Designing a nanobody against a Janthinobacterium UrcA family protein

A tryptophan marks this site on a UrcA family protein from Janthinobacterium. It sits in an acidic loop between helices that carry both hydrophobic and charged side chains. The binder was a nanobody, numbered sequentially along its chain rather than by an antibody scheme. All structures, and all verdicts on whether binding rose, fell or held, came from computation rather than measurement.

Target: MKLVLALLLGLPLLAGAQEKLPADVAKYVENAEMCEHFAGEWDDNDKARQREIIQAIDQSCGAAQRQLKRLHVKYARQPAIKKVIAAHANDAVMSFRIQGKRG

Starting nanobody: QVQLQESGGGLVQAGGSLRLSCAASGNINRIYAMGWYRQAPGKEREFVAGILFNGRTKYADSVKGRFTISRDNAKNTVYLQMNSLKPEDTAVYYCAVHLGFSSDTGTADEYWGQGTQVTVSS

In silico complex, binder last:
Amino acid sequence: MKLVLALLLGLPLLAGAQEKLPADVAKYVENAEMCEHFAGEWDDNDKARQREIIQAIDQSCGAAQRQLKRLHVKYARQPAIKKVIAAHANDAVMSFRIQGKRG
Amino acid sequence: QVQLQESGGGLVQAGGSLRLSCAASGNINRIYAMGWYRQAPGKEREFVAGILFNGRTKYADSVKGRFTISRDNAKNTVYLQMNSLKPEDTAVYYCAVHLGFSSDTGTADEYWGQGTQVTVSS
């Protein structure tokens, strides 16, 4: 009975925190990695594949950019999480934007 | 719509150089890829060089080390510097730009230039 307190509170949360990102950061990481992956998968000779890749780029890179903006502010005071967020702001995520204002 | 303006083709002796340009203008929101393809008489069109929205470049094996693709994002312009030209490089060169998908048809917004002739004499 008196040992129930030690089981309730301590160890699982600490272990989870070290190996596991907050859910919103984990989803951003997934999107950022998919963005980079599909940017590298472009097939210059396969139009059907190009369609798939463009759709995947729009979805994953667009989501990652919106998440990056939000998470940068949300985790501004958590250095370990900030490092993870910054590490996944890869070339594809950062380059995905509207081209040309005259456009 | 989008217009492509190609320039820089012509006649050159083997070992010479040419620089192709392709400027995209019009209602451009997003560019996924820009690139160059070529088609010699009696052959299928083949990929030459491409540049992706993240700046990564790709080259056909036959042109690696001789051709360099580059981009000016402010002008929506792609360039192909062609050095050490060979008679086998003789072809019509086409610029292509991939802008996205039409939501109405699911069809890619892909634009092609009319082509510019490159002729390399021996």
């Amino acid at each position: 009975m008196k040992l129930v307190l030690a089981l309730l509170l301590g160890l699982p949360l600490l272990a989870g925190a070290q190996e596991k990102l907050p859910a919103d950061v984990a989803k951003y990481v997934e999107n950022a990695e998919m963005c980079e992956h599909f940017a590298g998968e472009w097939d210059d000779n396969d139009k059907a594949r190009q369609r798939e890749i463009i759709q995947a780029i729009d979805q994953s890179c667009g989501a990652a950019q919106r998440q990056l903006k939000r998470l940068h502010v949300k985790y501004a005071r958590q250095p370990a999480i900030k490092k993870v967020i910054a590490a996944h702001a890869n070339d594809a995520v950062m380059s995905f934007r509207i081209q040309g204002k005259r456009g | 719509q989008v217009q492509l303006q190609e320039s820089g083709g012509g006649l050159v002796q083997a070992g010479g150089s040419l620089r192709l340009s392709c400027a995209a203008s019009g209602n451009i929101n997003r560019i996924y890829a820009m690139g160059w393809y070529r088609q010699a008489p009696g052959k299928e069109r083949e990929f030459v060089a491409g540049i992706l929205f993240n700046g990564r470049t790709k080259y056909a094996d036959s042109v690696k080390g001789r051709f360099t693709i580059s981009r000016d994002n402010a002008k929506n312009t792609v360039y192909l510097q062609m050095n050490s030209l060979k008679p086998e490089d003789t072809a019509v060169y086409y610029c292509a730009v991939h802008l996205g998908f039409s939501s109405d048809t699911g069809t890619a917004d892909e634009y092609w230039g009319q082509g510019t002739q490159v002729t390399v004499s021996s």

Each step mutated the reference, meaning the best design so far, and was compared with it. Mutated residues always belong to the nanobody, and the partners they touch belong to the target.

1. The first step combined G26→R + I31→V + F53→D + H98→I. G26 had grazed the target's C-terminus, I31 lay against Q99 and H98 against W42, while F53 in CDR2 nestled among A39, I57, A92, S95 and F96. Predicted binding was greatly reduced, and no reliable complex emerged. Placing a charge in that mostly hydrophobic pocket was probably costly, though the other mutations may have contributed.

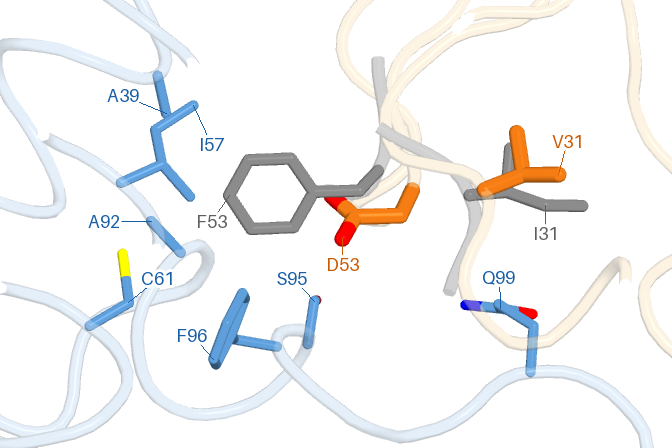
F53→D and I31→V near target A39, I57, A92, F96 and Q99, with old side chains gray, new ones orange and target residues blue, as in every close-up. Here and below, any dashes link polar atoms that lie close in one sampled model; the text follows the consensus of the predictions, so the two can differ.

2. G26→S + Y32→D changed the peripheral glycine and a CDR1 tyrosine that rested on I54 and I57 and hydrogen-bonded to D58. The variant ranked far worse, with no trustworthy pose. Aspartate would cover the isoleucines poorly and face another acid, making it the likelier cause.

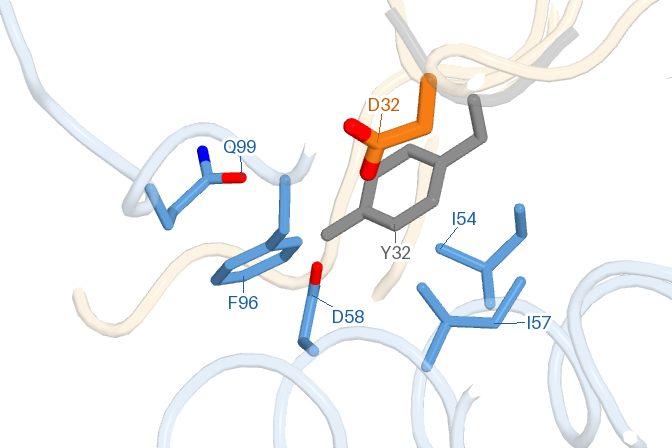
Y32→D beside target I54, I57 and D58.

3. Next came R30→S + R56→K + F101→L + T107→D. R30 had paired with D58 and leaned on F96, R56 had paired with E36, F101 lay on R51 and I54, and T107 had no lasting partner. The set was predicted to boost binding and became the reference. S30 hydrogen-bonded to the R97 backbone, K56 touched G40, L101 added Q55 to its contacts, and D107 formed a salt bridge with R51. A closer fit of CDR3 to the helix may have outweighed the lost arginine pairings, but no mutation was isolated.

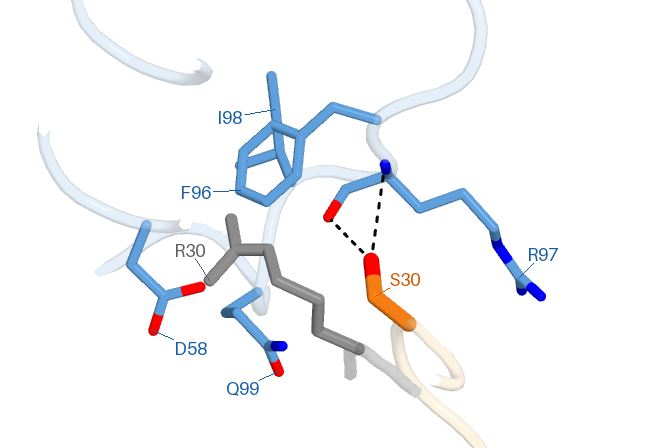
R30→S near target D58, F96 and R97.

4. N29→F + S30→R + K56→R + D107→T altered a residue that only brushed the target around Q99, and reversed the mutations contacting R97, G40 and R51. The result was a poorer predicted binder. R30 regained D58 and F96 and R56 bonded to the G40 backbone, but F29 found little to touch and T107 could not pair with R51. That lost salt bridge was one plausible cause.

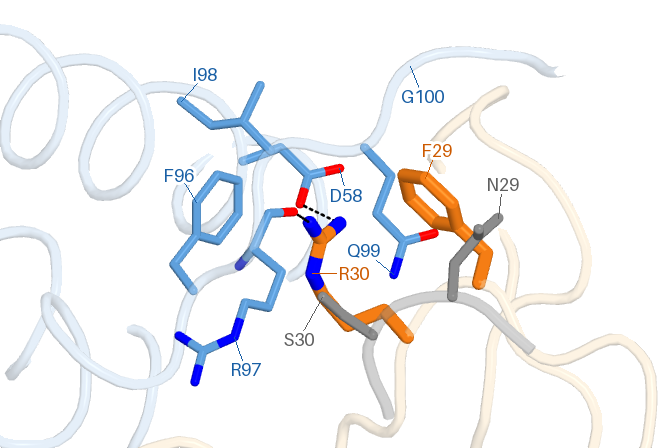
S30→R and N29→F near target D58, F96, R97 and Q99.

5. G50→S + H98→F changed a CDR2 glycine with no stable contact and the CDR3 histidine lying on W42. Predicted binding improved, and both were carried forward. S50 hydrogen-bonded to D44, while F98 lay against W42 and the target's Q50. The pair seemed to suit the loop, offering a donor to its carboxylate and a nonpolar ring to its tryptophan.

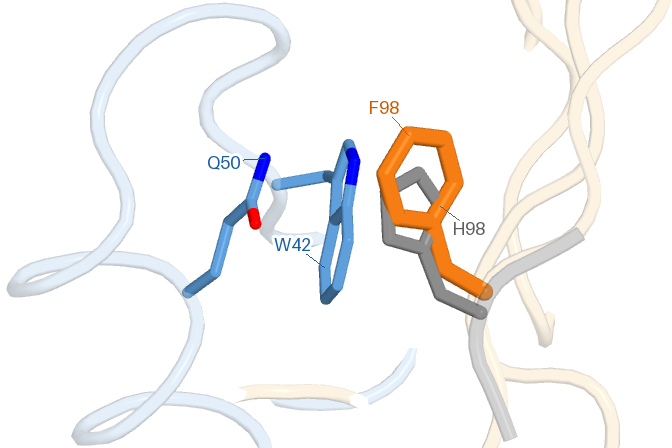
H98→F beside target W42 and Q50.

6. In S30→Q + L101→Y, the serine had bonded to the R97 backbone and the leucine had covered R51, I54 and Q55. This design ranked worse. Q30 kept the backbone bond and reached F96, and Y101 hydrogen-bonded to Q50 and the K47 backbone, yet the nanobody's D107 lost R51. The larger ring may have disturbed that pairing, at a cost the new bonds did not repay.

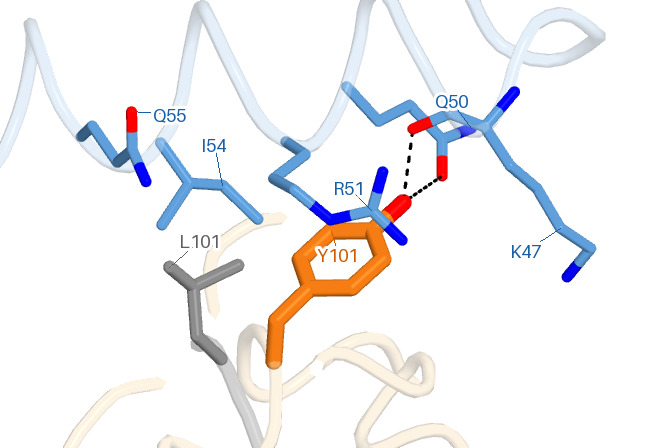
L101→Y among target K47, Q50, R51, I54 and Q55.

7. K58→P + L101→F replaced the same leucine and a lysine that bonded to the W42 backbone and paired with D44. The combination was predicted to be highly damaging and gave no dependable pose. Proline can make neither of those interactions and may distort the strand, although the phenylalanine could have shared the blame.

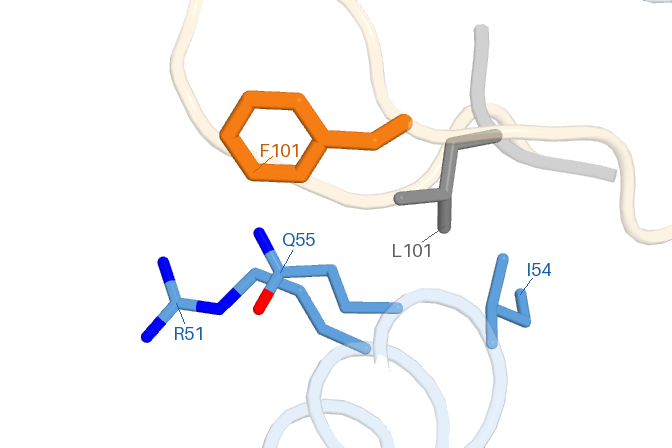
L101→F beside target R51, I54 and Q55.

8. Y32→K + A33→G + F98→M + L101→G involved three residues touching W42, with Y32 and L101 also contacting the helix around I54. Predicted binding fell sharply, and the nanobody could not be placed with confidence. Stripping so much hydrophobic surface at once probably left the central patch poorly covered.

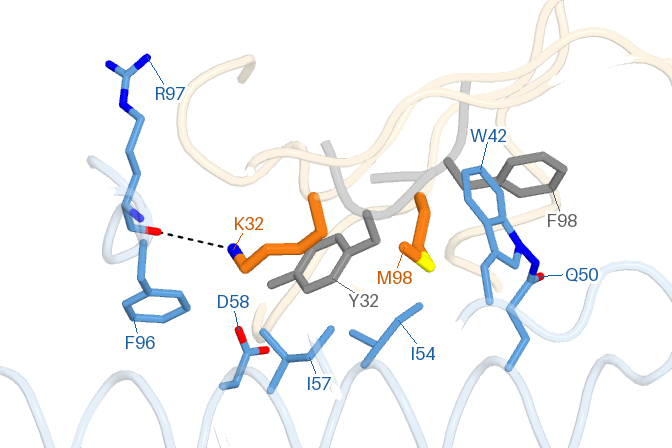
Y32→K and F98→M near target W42, Q50, I54, I57 and D58.

9. K56→S + F98→R changed a lysine now only grazing G40 and the ring against W42 and Q50. The pair was predicted to be tolerated, ranking about level, so the reference stayed. S56 had no steady partner, while R98 lay on W42 and hydrogen-bonded to Q50; the nanobody's K58 lost its salt bridge to D44. Arginine's long side chain and flat, charged tip can cover a tryptophan, perhaps explaining how it stood in for phenylalanine.

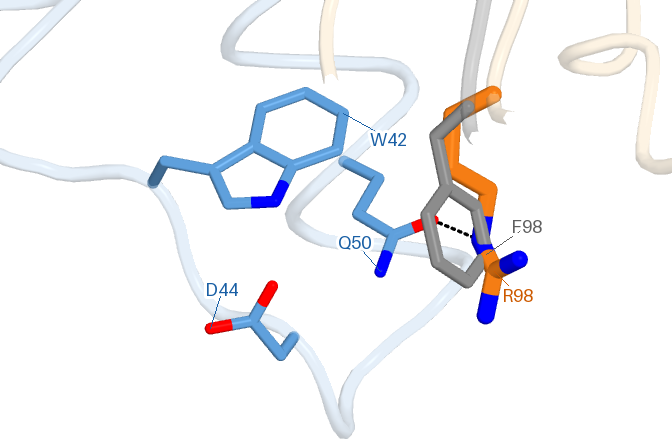
F98→R near target W42, D44 and Q50.

10. With N29→F + S50→G, the residues replaced had touched Q99 and bonded to D44, respectively. The variant was a much poorer predicted binder. The pose shifted, F29 met the target's K101, G50 made no lasting contact, and the nanobody's Y32 left W42. Either the missing hydroxyl or the added bulk could have moved the binder.

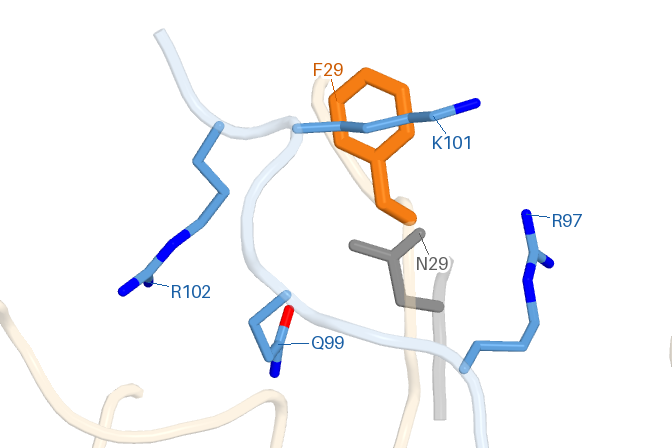
N29→F near target R97, Q99, K101 and R102.

11. F98→S + L101→F changed the CDR3 residues lying on W42 and Q50 and on R51, I54 and Q55. Together they were predicted to diminish binding. S98 still touched W42 but not Q50, and F101 had no stable contact. The nanobody's D109 picked up R51, but contacts with D44, R97 and Q99 were lost. CDR3 apparently fitted less well with a small residue at 98 and a ring at 101.

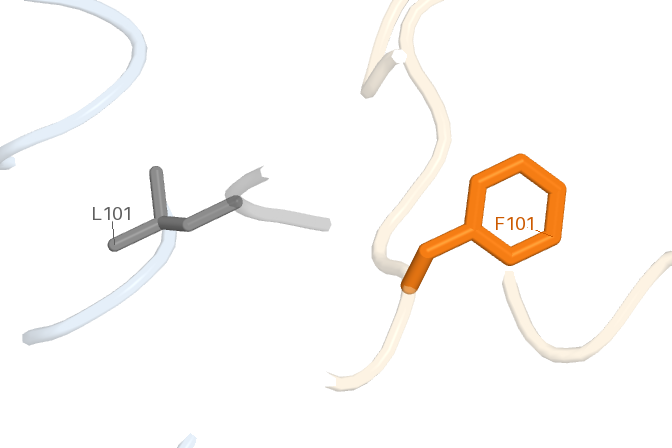
L101→F, with no target residue close enough to be drawn.

12. Y32→W + L101→V enlarged the residue touching W42, I54, I57 and D58, and shortened the leucine on the same helix. It ranked far worse and yielded no credible complex. Tryptophan may have been too large for the space, or valine too short to reach the helix.

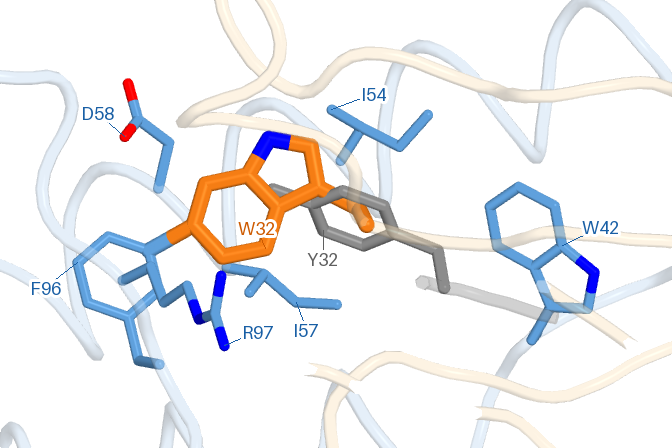
Y32→W among target W42, I54, I57, D58 and F96.

13. Y32→L + N54→M replaced that tyrosine and a CDR2 asparagine that touched A39 and shared a backbone hydrogen bond with it. Predicted binding was reduced. L32 contacted I54, I57 and F96 but neither W42 nor D58, while M54 touched A39, D91 and A92 without the backbone bond. Losing contact with the tryptophan may have mattered, though the methionine's effect could not be separated.

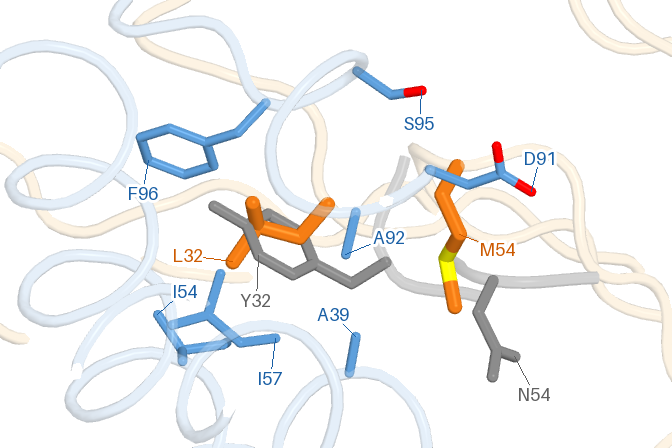
Y32→L and N54→M near target A39, I54, I57, A92 and F96.

14. S50→N + N54→I changed the serine bonded to D44 and the asparagine against A39. Predicted binding was essentially unchanged, and the reference was retained. N50 preserved the bond to D44, and the new isoleucine touched A39 and A92. Either small donor seemed to serve at 50, and the backbone bond to A39 appeared dispensable.

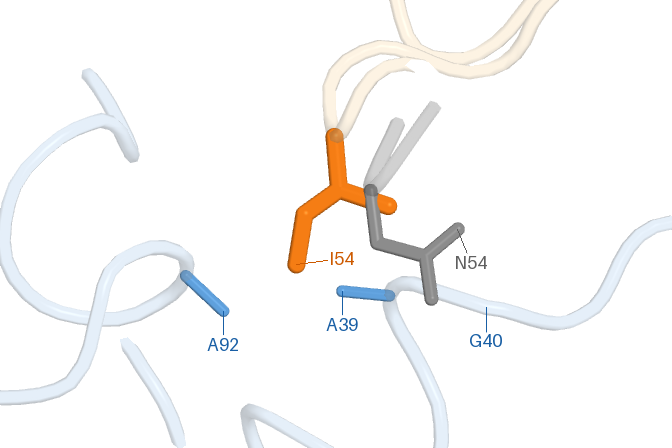
N54→I near target A39, G40 and A92.

15. F98→Y + L101→F added a hydroxyl to the ring on W42 and Q50, and swapped the leucine on R51, I54 and Q55 for a ring. This was predicted to diminish binding greatly. Y98 kept only W42, F101 scarcely reached I54, and the nanobody's D107 lost R51. Phenylalanine at 101 had lain on the helix in the starting design, so its poor fit here probably depended on its neighbors.

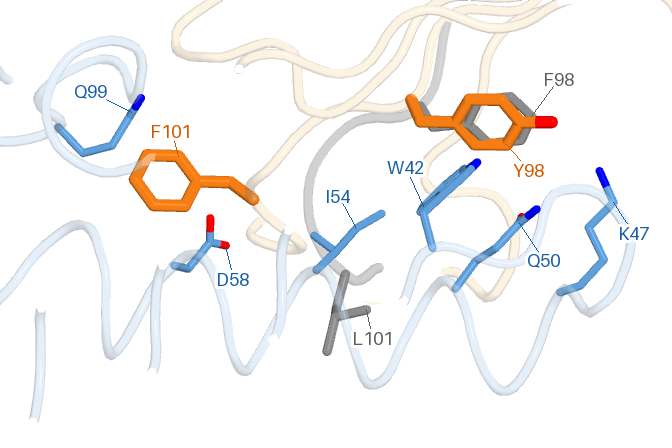
L101→F and F98→Y near target W42, K47, Q50 and I54.

16. Y32→D + F98→G + D109→G + E110→R altered both aromatics on W42, an aspartate without a regular partner, and a glutamate paired with K47. The design was a far poorer predicted binder, with no convincing pose. It removed hydrophobic cover and would have set like charges against D58 and K47, any of which could have hurt.

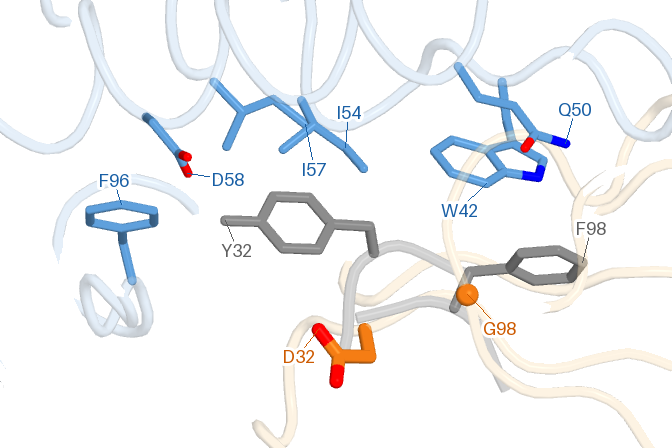
Y32→D and F98→G near target W42, Q50, I54, I57 and D58.

17. D107→T + A108→G changed the aspartate paired with R51 and an alanine lightly touching W42, Q50 and I54. Predicted binding was greatly reduced. T107 had no steady partner, G108 only brushed I54, and the nanobody's S30 lost its bond to R97. As in step 4, removing the acid accompanied a decline, though glycine may also have loosened CDR3.

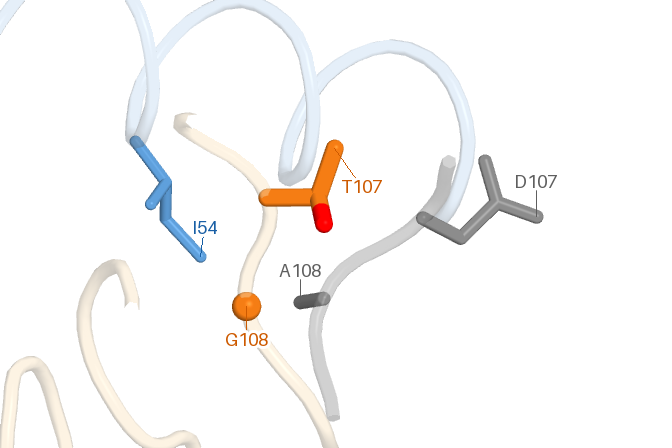
D107→T and A108→G near target I54.

18. Y32→I + E110→D replaced the tyrosine contacting W42, I54, I57 and D58, and shortened the acid paired with K47. The pair was predicted to be advantageous and became the reference. I32 gave up the D58 hydrogen bond but touched W42, I54, I57 and F96, and D110 kept the salt bridge. The nanobody's L101 moved from R51 toward D58, and its A108 settled on I54. Unlike leucine in step 13, isoleucine reached both W42 and F96, which may explain the gain, although the shorter acid could also have helped.

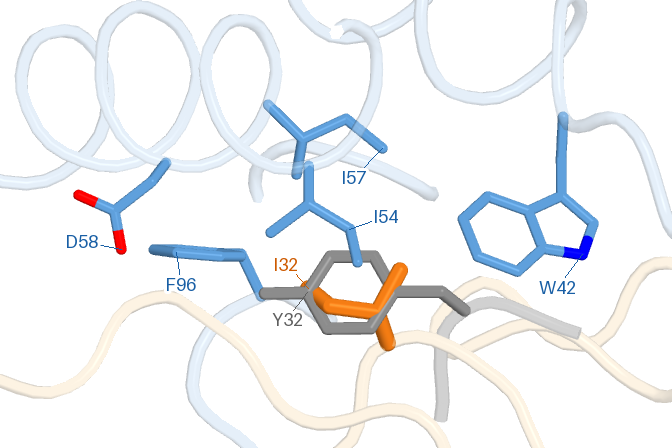
Y32→I among target W42, I54, I57, D58 and F96.

The best design was the one from step 18. It ranked far better than the start, had a confidently predicted interface, and carried R30→S + Y32→I + G50→S + R56→K + H98→F + F101→L + T107→D + E110→D.

Final nanobody: QVQLQESGGGLVQAGGSLRLSCAASGNINSIIAMGWYRQAPGKEREFVASILFNGKTKYADSVKGRFTISRDNAKNTVYLQMNSLKPEDTAVYYCAVFLGLSSDTGDADDYWGQGTQVTVSS

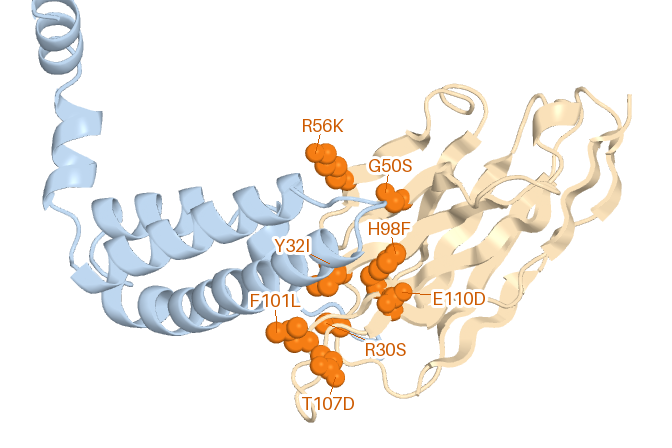
The final complex, with the target pale blue, the nanobody pale orange and side chains that differ from the start as orange spheres.

The predictions favored a hydrophobic center with matched polar groups around it. Target W42, I54, I57 and F96 were best covered by isoleucine at nanobody position 32, with A33, L52 and F98 also on the tryptophan; arginine appeared acceptable at 98. The nanobody's F53 occupied the pocket between A39, I57, A92, S95 and F96, and leucine at 101 suited the helix around I54 and Q55. Target D44 was met by a small hydrogen-bond donor at 50, along with the nanobody's Y37 and K58, while target R51 and K47 were paired with acids at 107 and 110. Nanobody positions 54 and 56 appeared more forgiving.

Because mutations always came in groups, the cautions are inferences. The predictions disfavored designs with a charge or tryptophan at 32, aspartate at 53, phenylalanine at 29, proline at 58, an aromatic ring replacing leucine at 101, serine, glycine or tyrosine at 98, or loss of the acid at 107 or 110.